User: What surface does this antibody Fv cover on its target, a protease inhibitor I9 family protein from a Chloroflexota bacterium?

Target: MEILDELRVRLEKNPSATVNLIVRTQDDPRNHAAHLESRGITIRHTYSLISGIAIQAAASDALALAREPWVISMEEDKVVHTL

Starting design: VH: EVQLVESGGGLVKPGGSLKLSCAASGFTFSNHVMSWVRQSPEKRLEWVAEVGISGSYKYYPDTLTGRFTISRDNAKNTLYLEMTSLRSEDTAMYYCASTLDGLNYWGQGTLVTVSA VL: DIVMTQSPSSLAVSVGEKVTMSCRSSQSLLKPIFKINFLAWFQQKPGQSPKMLIYWASNRESGVPDRFTGSGSGTDFTLTISSVQAEDLAVYYCKQAYSGNTFGGGTKLEIK

The two are predicted to dock like this:
């Protein structure tokens, strides 16, 4: 699983902060939608053609997600507005 | 065949409210992020709301926050837009759409006219 | 919100001419994790709903003729029609899908 060191450190230091991320997935991200939502992770978009998913999560939940075998990489998503 | 059919438009006075509906068929509705897009009489296109696949994620432009509410009922394959405190500048054709990830699903639109 | 600026607002050309139109965003539309620019081009013919022509800046939607080409990256994007046909009479819109969705103001193409 690939994540920039700068991002990982920020997530670790601020575990309750809400973050917007793009996650690259090994397979169709729709296969993981129900599991993500059951963990309280908000799915913003699914990018099935390019195996990605845009999420909003607590930093601690994002770090836990990074250990899942279907997660290839994460990067911060520069979202202007969130609800 | 993919179909998106909007309804609920009409003439309303300023300050009034409307609820638009969009009936979807011909695709797995619950797999797709859905949006409302409006087109003014001047032909400007404006995205006005977006809802994630479960209905949990909702996103609006700043100018519409607090006045419009998007929702979906995946059991009924239906998308909704609740509009309140309507103003003359909200007069537009309102389209139900899914255009994320290379998709090109559009309805024919429902006309909303806000006039004294 | 990301601001999208299109130019020109309108133009008129003869059948067979090459047309280019511009779309500029207030910030980069490139998502590095995908190496993709989240920019699409739409065509709206009179009396019709908009129709996607190009997604991800340069990918032609299925059924779109080869004369339509999208190019550019970051903040500057171009739609080119290499040899305009009579049926290309339309308004052309760009739209970003990097964060939310924002349409440009459109370029109206008229045929002389």
């Amino acid at each position: 699983m690939e994540i920039l060191d700068e991002l990982r450190v920020r997530l670790e230091k601020n575990p309750s902060a809400t973050v917007n991320l793009i996650v690259r997935t090994q397979d169709d991200p729709r296969n993981h939608a129900a599991h993500l939502e059951s963990r309280g992770i908000t799915i913003r978009h699914t990018y099935s053609l390019i195996s990605g998913i845009a999420i909003q999560a607590a930093a601690s939940d994002a770090l836990a997600l990074a250990r899942e075998p279907w997660v290839i990489s994460m990067e911060e998503d520069k979202v202007v507005h969130t609800l | 065949e993919v179909q998106l059919v909007e309804s609920g438009g009409g003439l309303v006075k300023p300050g009034g409210s409307l609820k638009l509906s969009c009936a979807a068929s011909g695709f797995t509705f619950s797999n797709h992020v859905m949006s409302w897009v409006r087109q003014s009489p001047e032909k400007r296109l404006e995205w006005v709301a977006e809802v994630g696949i479960s209905g949990s994620y909702k996103y609006y432009p700043d100018t519409l926050t607090g006045r419009f509410t998007i929702s979906r009922d995946n059991a009924k394959n239906t998308l909704y837009l609740e509009m309140t405190s309507l103003r003359s500048e909200d007069t537009a054709m309102y389209y139900c759409a899914s255009t994320l990830d290379g998709l090109n699903y559009w309805g024919q639109g429902t006309l909303v006219t806000v006039s004294a | 919100d990301i601001v999208m600026t299109q130019s020109p607002s309108s133009l008129a050309v003869s059948v067979g001419e090459k047309v280019t139109m511009s779309c500029r965003s207030s910030q980069s539309l490139l998502k590095p994790i995908f190496k993709i620019n989240f920019l699409a081009w739409f065509q709206q013919k009179p009396g019709q709903s908009p129709k996607m022509l190009i997604y991800w800046a340069s990918n032609r939607e299925s059924g779109v003729p080869d004369r339509f080409t999208g190019s550019g990256s970051g903040t500057d994007f171009t739609l080119t029609i290499s040899s305009v046909q009579a049926e290309d009479l339309a308004v052309y819109y760009c739209k970003q899908a990097y964060s939310g969705n924002t349409f440009g103001g459109g370029t109206k193409l008229e045929i002389k």

Model: It covers strands carrying the target's I22, R24, R44, H45 and E75, the loop from Y47 to I50, and the tail from D77 to H81. Numbering is sequential along each chain, without an antibody numbering scheme. All structures and binding effects here are predicted, not measured.

User: Would heavy-chain V33K with D101N grip the target more firmly?

Model: No, the predicted grip is far weaker. Heavy-chain V33 packs against target H45, while D101 in CDR-H3 hydrogen-bonds to the backbone of target S48 and L49. Asparagine lacks the charge that can strengthen such bonds, but the variant has no reliable pose, and either change could be responsible.

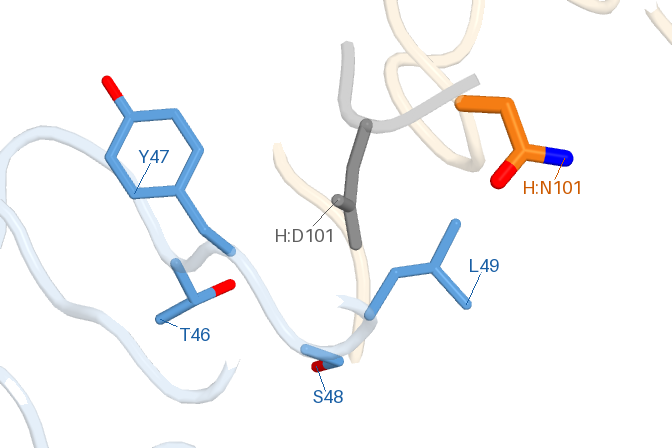
Heavy-chain D101N is overlaid on the earlier pose near target T46 to L49, with the old side chain gray, the new orange and target residues blue. In every panel, a dashed line is a polar contact in that particular model; the description keeps to bonds found in a majority of the models.

User: What is the expected outcome of light-chain Y98R with S99K?

Model: Binding is likely much impaired. In CDR-L3, Y98 rests against target K78 and S99 hydrogen-bonds to the target's V80 backbone. Added positive charge may repel K78, though the new arrangement is uncertain.

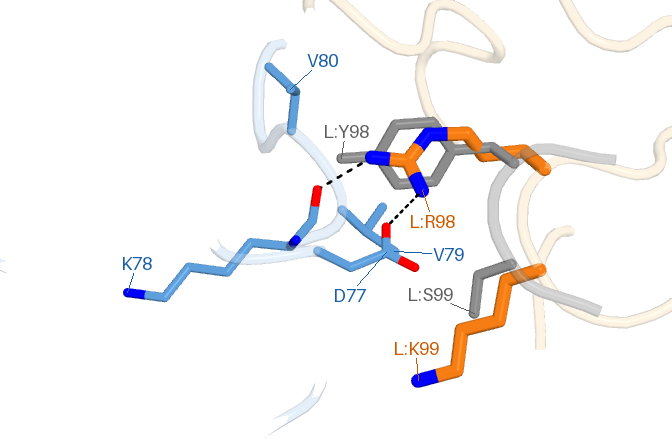
Light-chain Y98R and S99K are shown with target D77 to V80.

User: Does heavy-chain S56I with light-chain F38D retain less affinity?

Model: Yes, far less is predicted, with no dependable pose. Heavy-chain S56 only grazes target E37, whereas light-chain F38 packs against target Y47. Swapping that ring for a charge plausibly hurts, although this step cannot separate the changes.

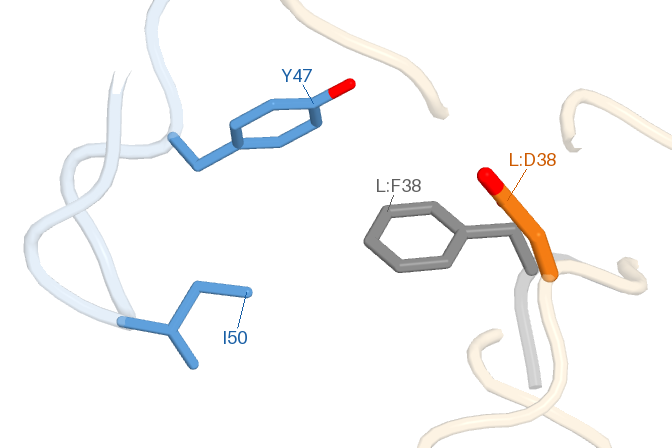
Light-chain F38D is overlaid on the earlier pose near target Y47 and I50.

User: Is binding diminished by heavy-chain Y59H with light-chain I33N?

Model: Yes, modelled binding is diminished. Heavy-chain Y59 contacts target H81, and light-chain I33 in CDR-L1 lies against target I22, R24 and E75. Polar asparagine may suit that surface poorly, but the pair leaves the pose unresolved.

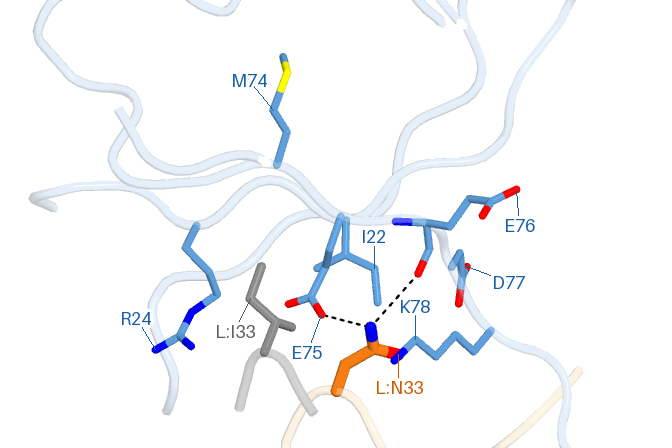
Light-chain I33N is shown with target I22, R24 and E75.

User: How does predicted affinity respond to heavy-chain D101G?

Model: It falls sharply, and no trustworthy pose emerges. Glycine has no side chain to pack against target Y47 and L49 or accept the loop's backbone hydrogen bonds. This isolated change suggests the aspartate is an anchor.

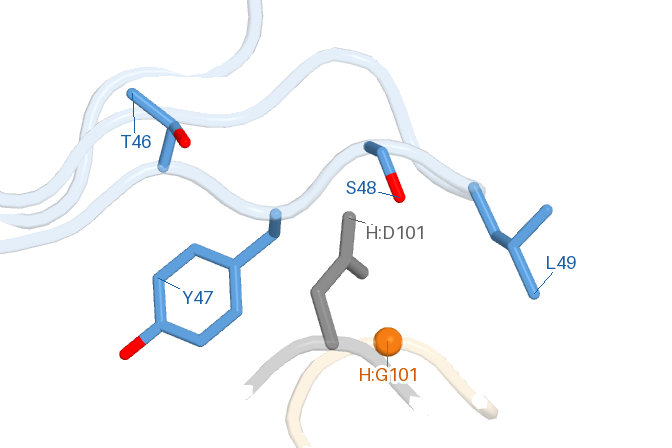
Heavy-chain D101G is shown with target T46 to L49.

User: Does heavy-chain D101P with light-chain F34H make the binder stick better?

Model: No, predicted binding is much worse, and the placement is uncertain. Proline removes the same carboxylate, which could suffice. Histidine also adds polarity where light-chain F34 packs against target I22, R24, Y47, I50 and G52.

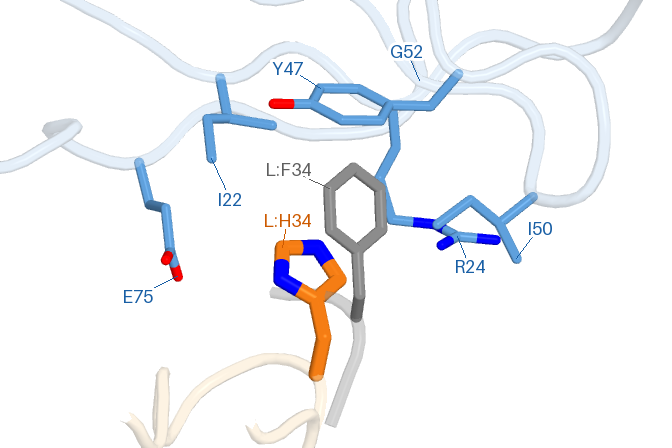
Light-chain F34H is overlaid on the earlier pose near target I22, R24, Y47 and I50.

User: Would light-chain I33L hold the target more firmly?

Model: Yes, the predicted hold is firmer, and this becomes the working design. Leucine keeps the backbone hydrogen bond to target E75 but trades I22 and R24 for E2, I3, L4 and S73. Branching farther from the backbone, it may fit this patch better. The pose shifts too: heavy-chain I53 forms a backbone-to-backbone hydrogen bond with target R44, while heavy-chain E50 leaves target H45.

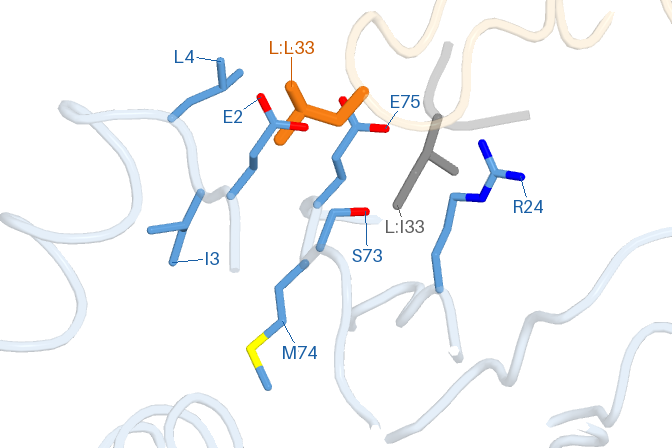
Light-chain I33L is shown with target E2, I3, L4, S73 and E75.

User: What is expected of heavy-chain L100D against this working design?

Model: Binding is likely impaired. Aspartate still packs against target H45, as leucine does, but neighbouring heavy-chain D101 loses a hydrogen bond to target S48. Adjacent negative charges may unsettle CDR-H3.

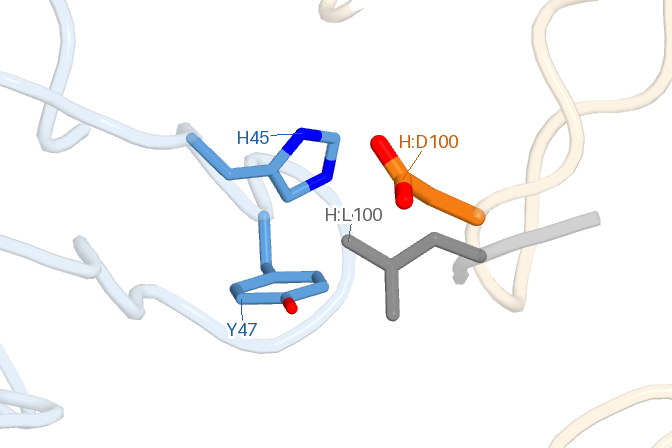
Heavy-chain L100D is shown with target H45 and Y47.

User: Does light-chain N101Y retain less affinity?

Model: Yes, it is predicted to retain far less. Asparagine just brushes target K78, and tyrosine finds no lasting contact. Backbone hydrogen bonds from light-chain G100 to target K78 and from heavy-chain I53 to target R44 disappear, suggesting the bulky ring disturbs its surroundings.

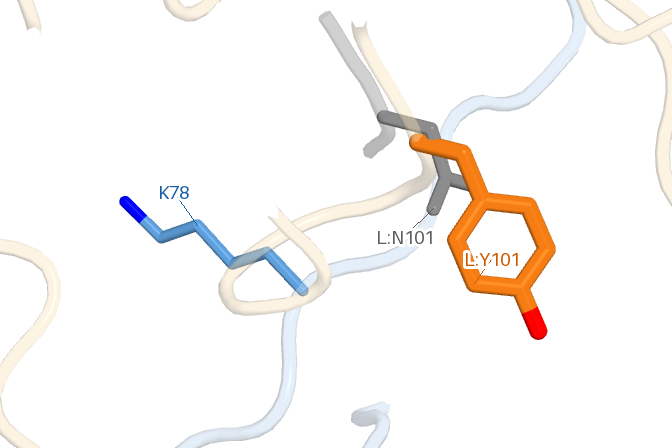
Light-chain N101Y is shown with target K78.

User: Does heavy-chain G52L with light-chain I36L diminish binding?

Model: Yes, greatly in the prediction, which yields no reliable pose. Heavy-chain G52 skims target R44, where leucine may lack room. Light-chain I36 packs against target I50, so altered shape there could also contribute.

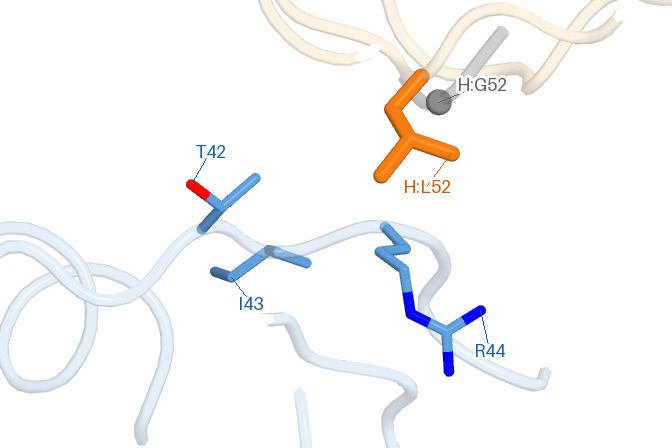
Heavy-chain G52L is overlaid on the earlier pose near target T42, I43 and R44.

User: What happens to predicted affinity with light-chain F38K and G100I?

Model: It drops steeply, leaving the pose undetermined. Light-chain F38 now packs against target I22, an unwelcoming neighbour for a charge. Isoleucine could also strain CDR-L3 where the G100 backbone binds target K78.

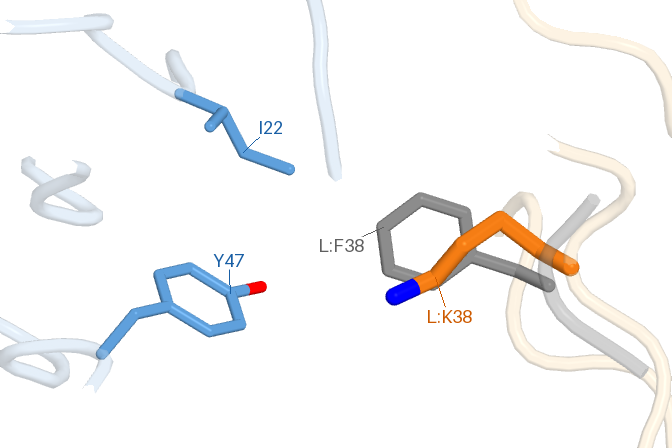
Light-chain F38K is overlaid on the earlier pose near target I22 and Y47.

User: Does heavy-chain Y57D with light-chain L33S improve binding?

Model: No, computed binding is far worse, without a credible pose. Heavy-chain Y57 packs against target R44, and light-chain L33 against the patch around target I3 and L4. Small polar replacements probably sacrifice that packing.

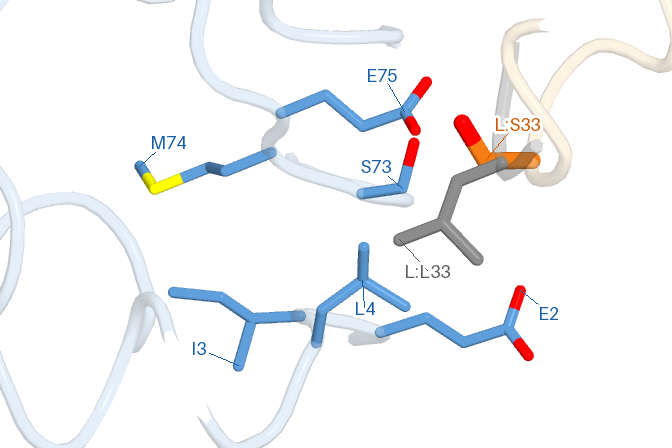
Light-chain L33S is overlaid on the earlier pose near target I3, L4 and E75.

User: Would heavy-chain V33Q with Y57L give a firmer hold?

Model: Yes, a firmer hold is predicted, and both changes enter the working design. Where valine touches target H45, the longer, polar glutamine packs against and hydrogen-bonds to R44. Leucine keeps tyrosine's contact with target R44 and adds T42 and Q56. Either change could supply the gain.

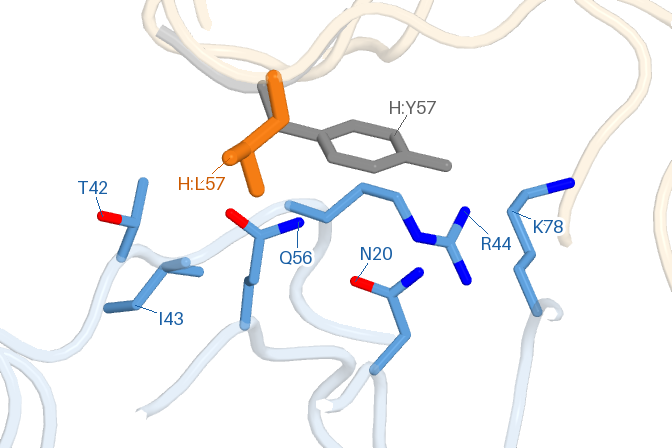
Heavy-chain Y57L is shown with target T42, R44 and Q56.

User: What is the outlook for heavy-chain L100D with light-chain L33I?

Model: Binding is likely severely impaired. Heavy-chain residue 100 goes from packing against target H45 and Y47 to scarcely reaching H45. Light-chain residue 33 returns to target I22 and R24, the pose shifts, and heavy-chain Q33 and I53 lose their hydrogen bonds to target R44. Both losses fit the earlier single changes.

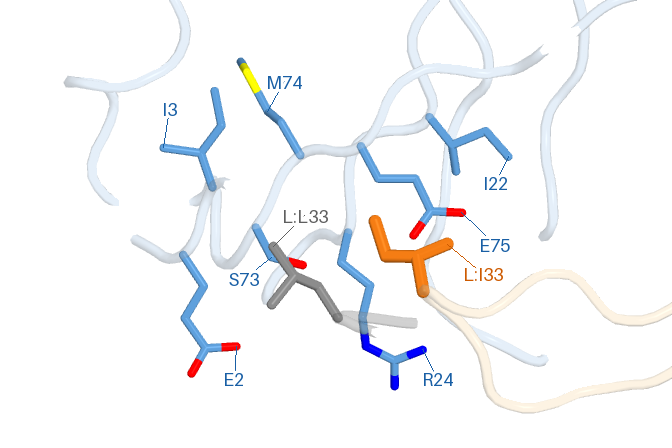
Light-chain L33I is shown with target I3, I22, R24 and E75.

User: Does heavy-chain L57Y with L103T retain less affinity?

Model: No, it is predicted to hold more, and becomes the working design. The restored tyrosine keeps target R44 but gives up T42 and Q56, and heavy-chain Q33 leaves R44. Heavy-chain Y59 and light-chain G100 gain hydrogen bonds to the target's V79 backbone and K78, respectively. Neither leucine nor threonine at heavy-chain 103 steadily touches the target, so any contribution there is presumably indirect.

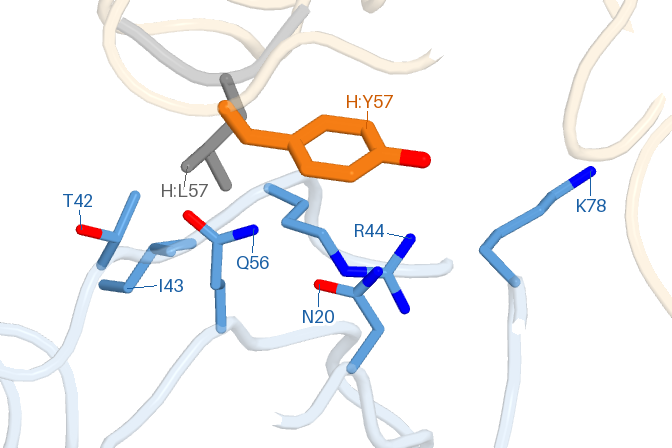
Heavy-chain L57Y is shown with target T42, R44 and Q56.

User: Is binding diminished by heavy-chain S56G with light-chain K31T?

Model: Yes, modelled binding is greatly diminished. Heavy-chain residue 56 grazes target T42 either way. Light-chain K31 packs against target I22 and E75 and hydrogen-bonds to the E76 backbone, while threonine hardly reaches E75. The pose shifts, and heavy-chain E50 loses its salt bridge with target K78. Lysine's lost reach and charge are plausible causes, though not isolated.

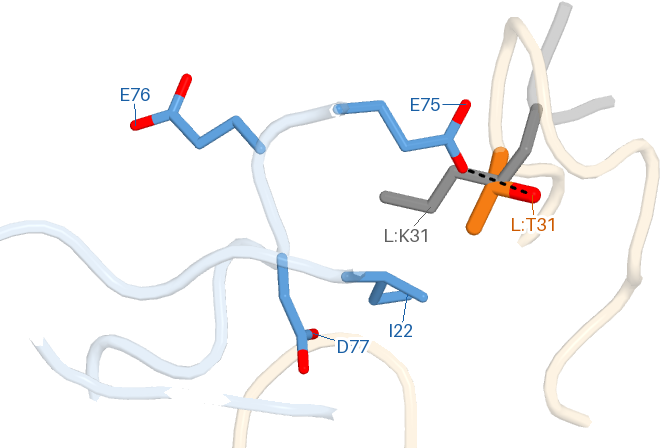
Light-chain K31T is shown with target I22, E75 and E76.

User: How does predicted affinity move with heavy-chain Y57P and D101E?

Model: It falls. Proline still touches target R44 and adds Q56, while glutamate keeps aspartate's hydrogen bonds but stops packing against target S48. The bonds from heavy-chain Y59 and light-chain G100 to the target's tail also vanish. Proline's rigidity or glutamate's length might displace the binder.

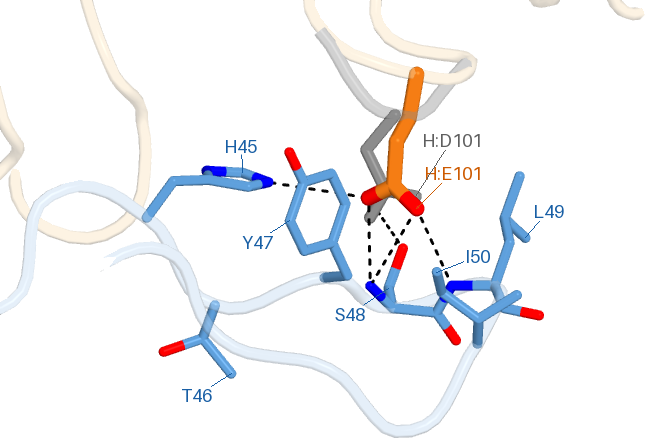
Heavy-chain D101E is shown with target Y47, S48 and L49.

User: Does heavy-chain D101T make the binder stick better?

Model: No, predicted binding worsens. Threonine packs against target L49 and its backbone hydrogen-bonds to S48, but the Y47 contact and the bond to the L49 backbone are gone. A neutral hydroxyl seems an incomplete substitute for the carboxylate.

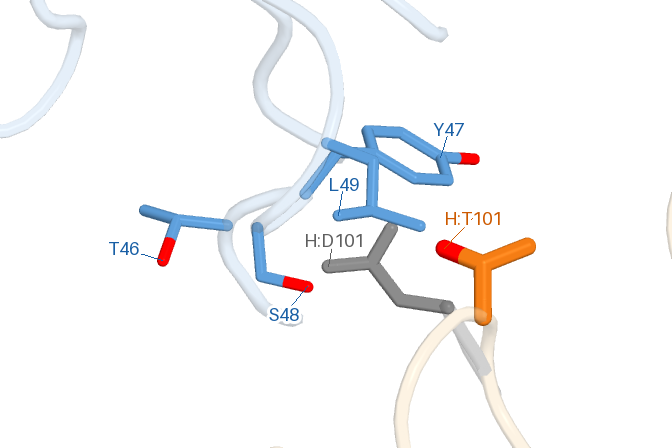
Heavy-chain D101T is shown with target T46 to L49.

User: Which design is best overall?

Model: The one carrying heavy-chain V33Q and L103T with light-chain I33L. It is predicted to bind far better than the start, with a confidently modelled interface.

Final design: VH: EVQLVESGGGLVKPGGSLKLSCAASGFTFSNHQMSWVRQSPEKRLEWVAEVGISGSYKYYPDTLTGRFTISRDNAKNTLYLEMTSLRSEDTAMYYCASTLDGTNYWGQGTLVTVSA VL: DIVMTQSPSSLAVSVGEKVTMSCRSSQSLLKPLFKINFLAWFQQKPGQSPKMLIYWASNRESGVPDRFTGSGSGTDFTLTISSVQAEDLAVYYCKQAYSGNTFGGGTKLEIK

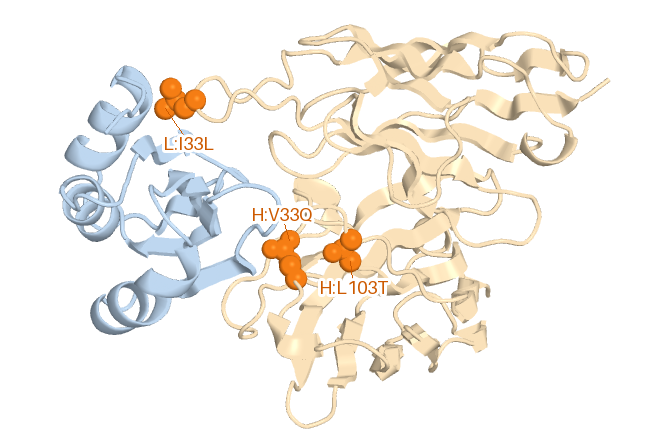
The final complex shows the target in pale blue, the binder in pale orange and side chains differing from the start as orange spheres.

User: What does this target want from a binder?

Model: The predictions favor aspartate at heavy-chain 101, bonding to the target's S48 and L49 backbone, beside a nonpolar leucine at heavy-chain 100 against target H45 and Y47. They favor leucine over isoleucine at light-chain 33, reaching target I3 and L4. Single changes support each of these preferences.

With less certainty, they favor keeping nonpolar light-chain F34, I36 and F38 over target I22 and I50, and long, positive light-chain K31 near target E75. Heavy-chain I53 and Y57 cover target R44, while heavy-chain E50 and Y59 and light-chain G100 and N101 hold target K78. Heavy-chain Q33 and T103 arrive only in paired changes, so their separate value is unknown.

The predictions argue against replacing heavy-chain D101, putting another acid beside it, or adding bulk at light-chain 101. Paired changes also caution against charges at light-chain 38, small polar residues at light-chain 33, enlarging the interface glycines, and positive charge near target K78.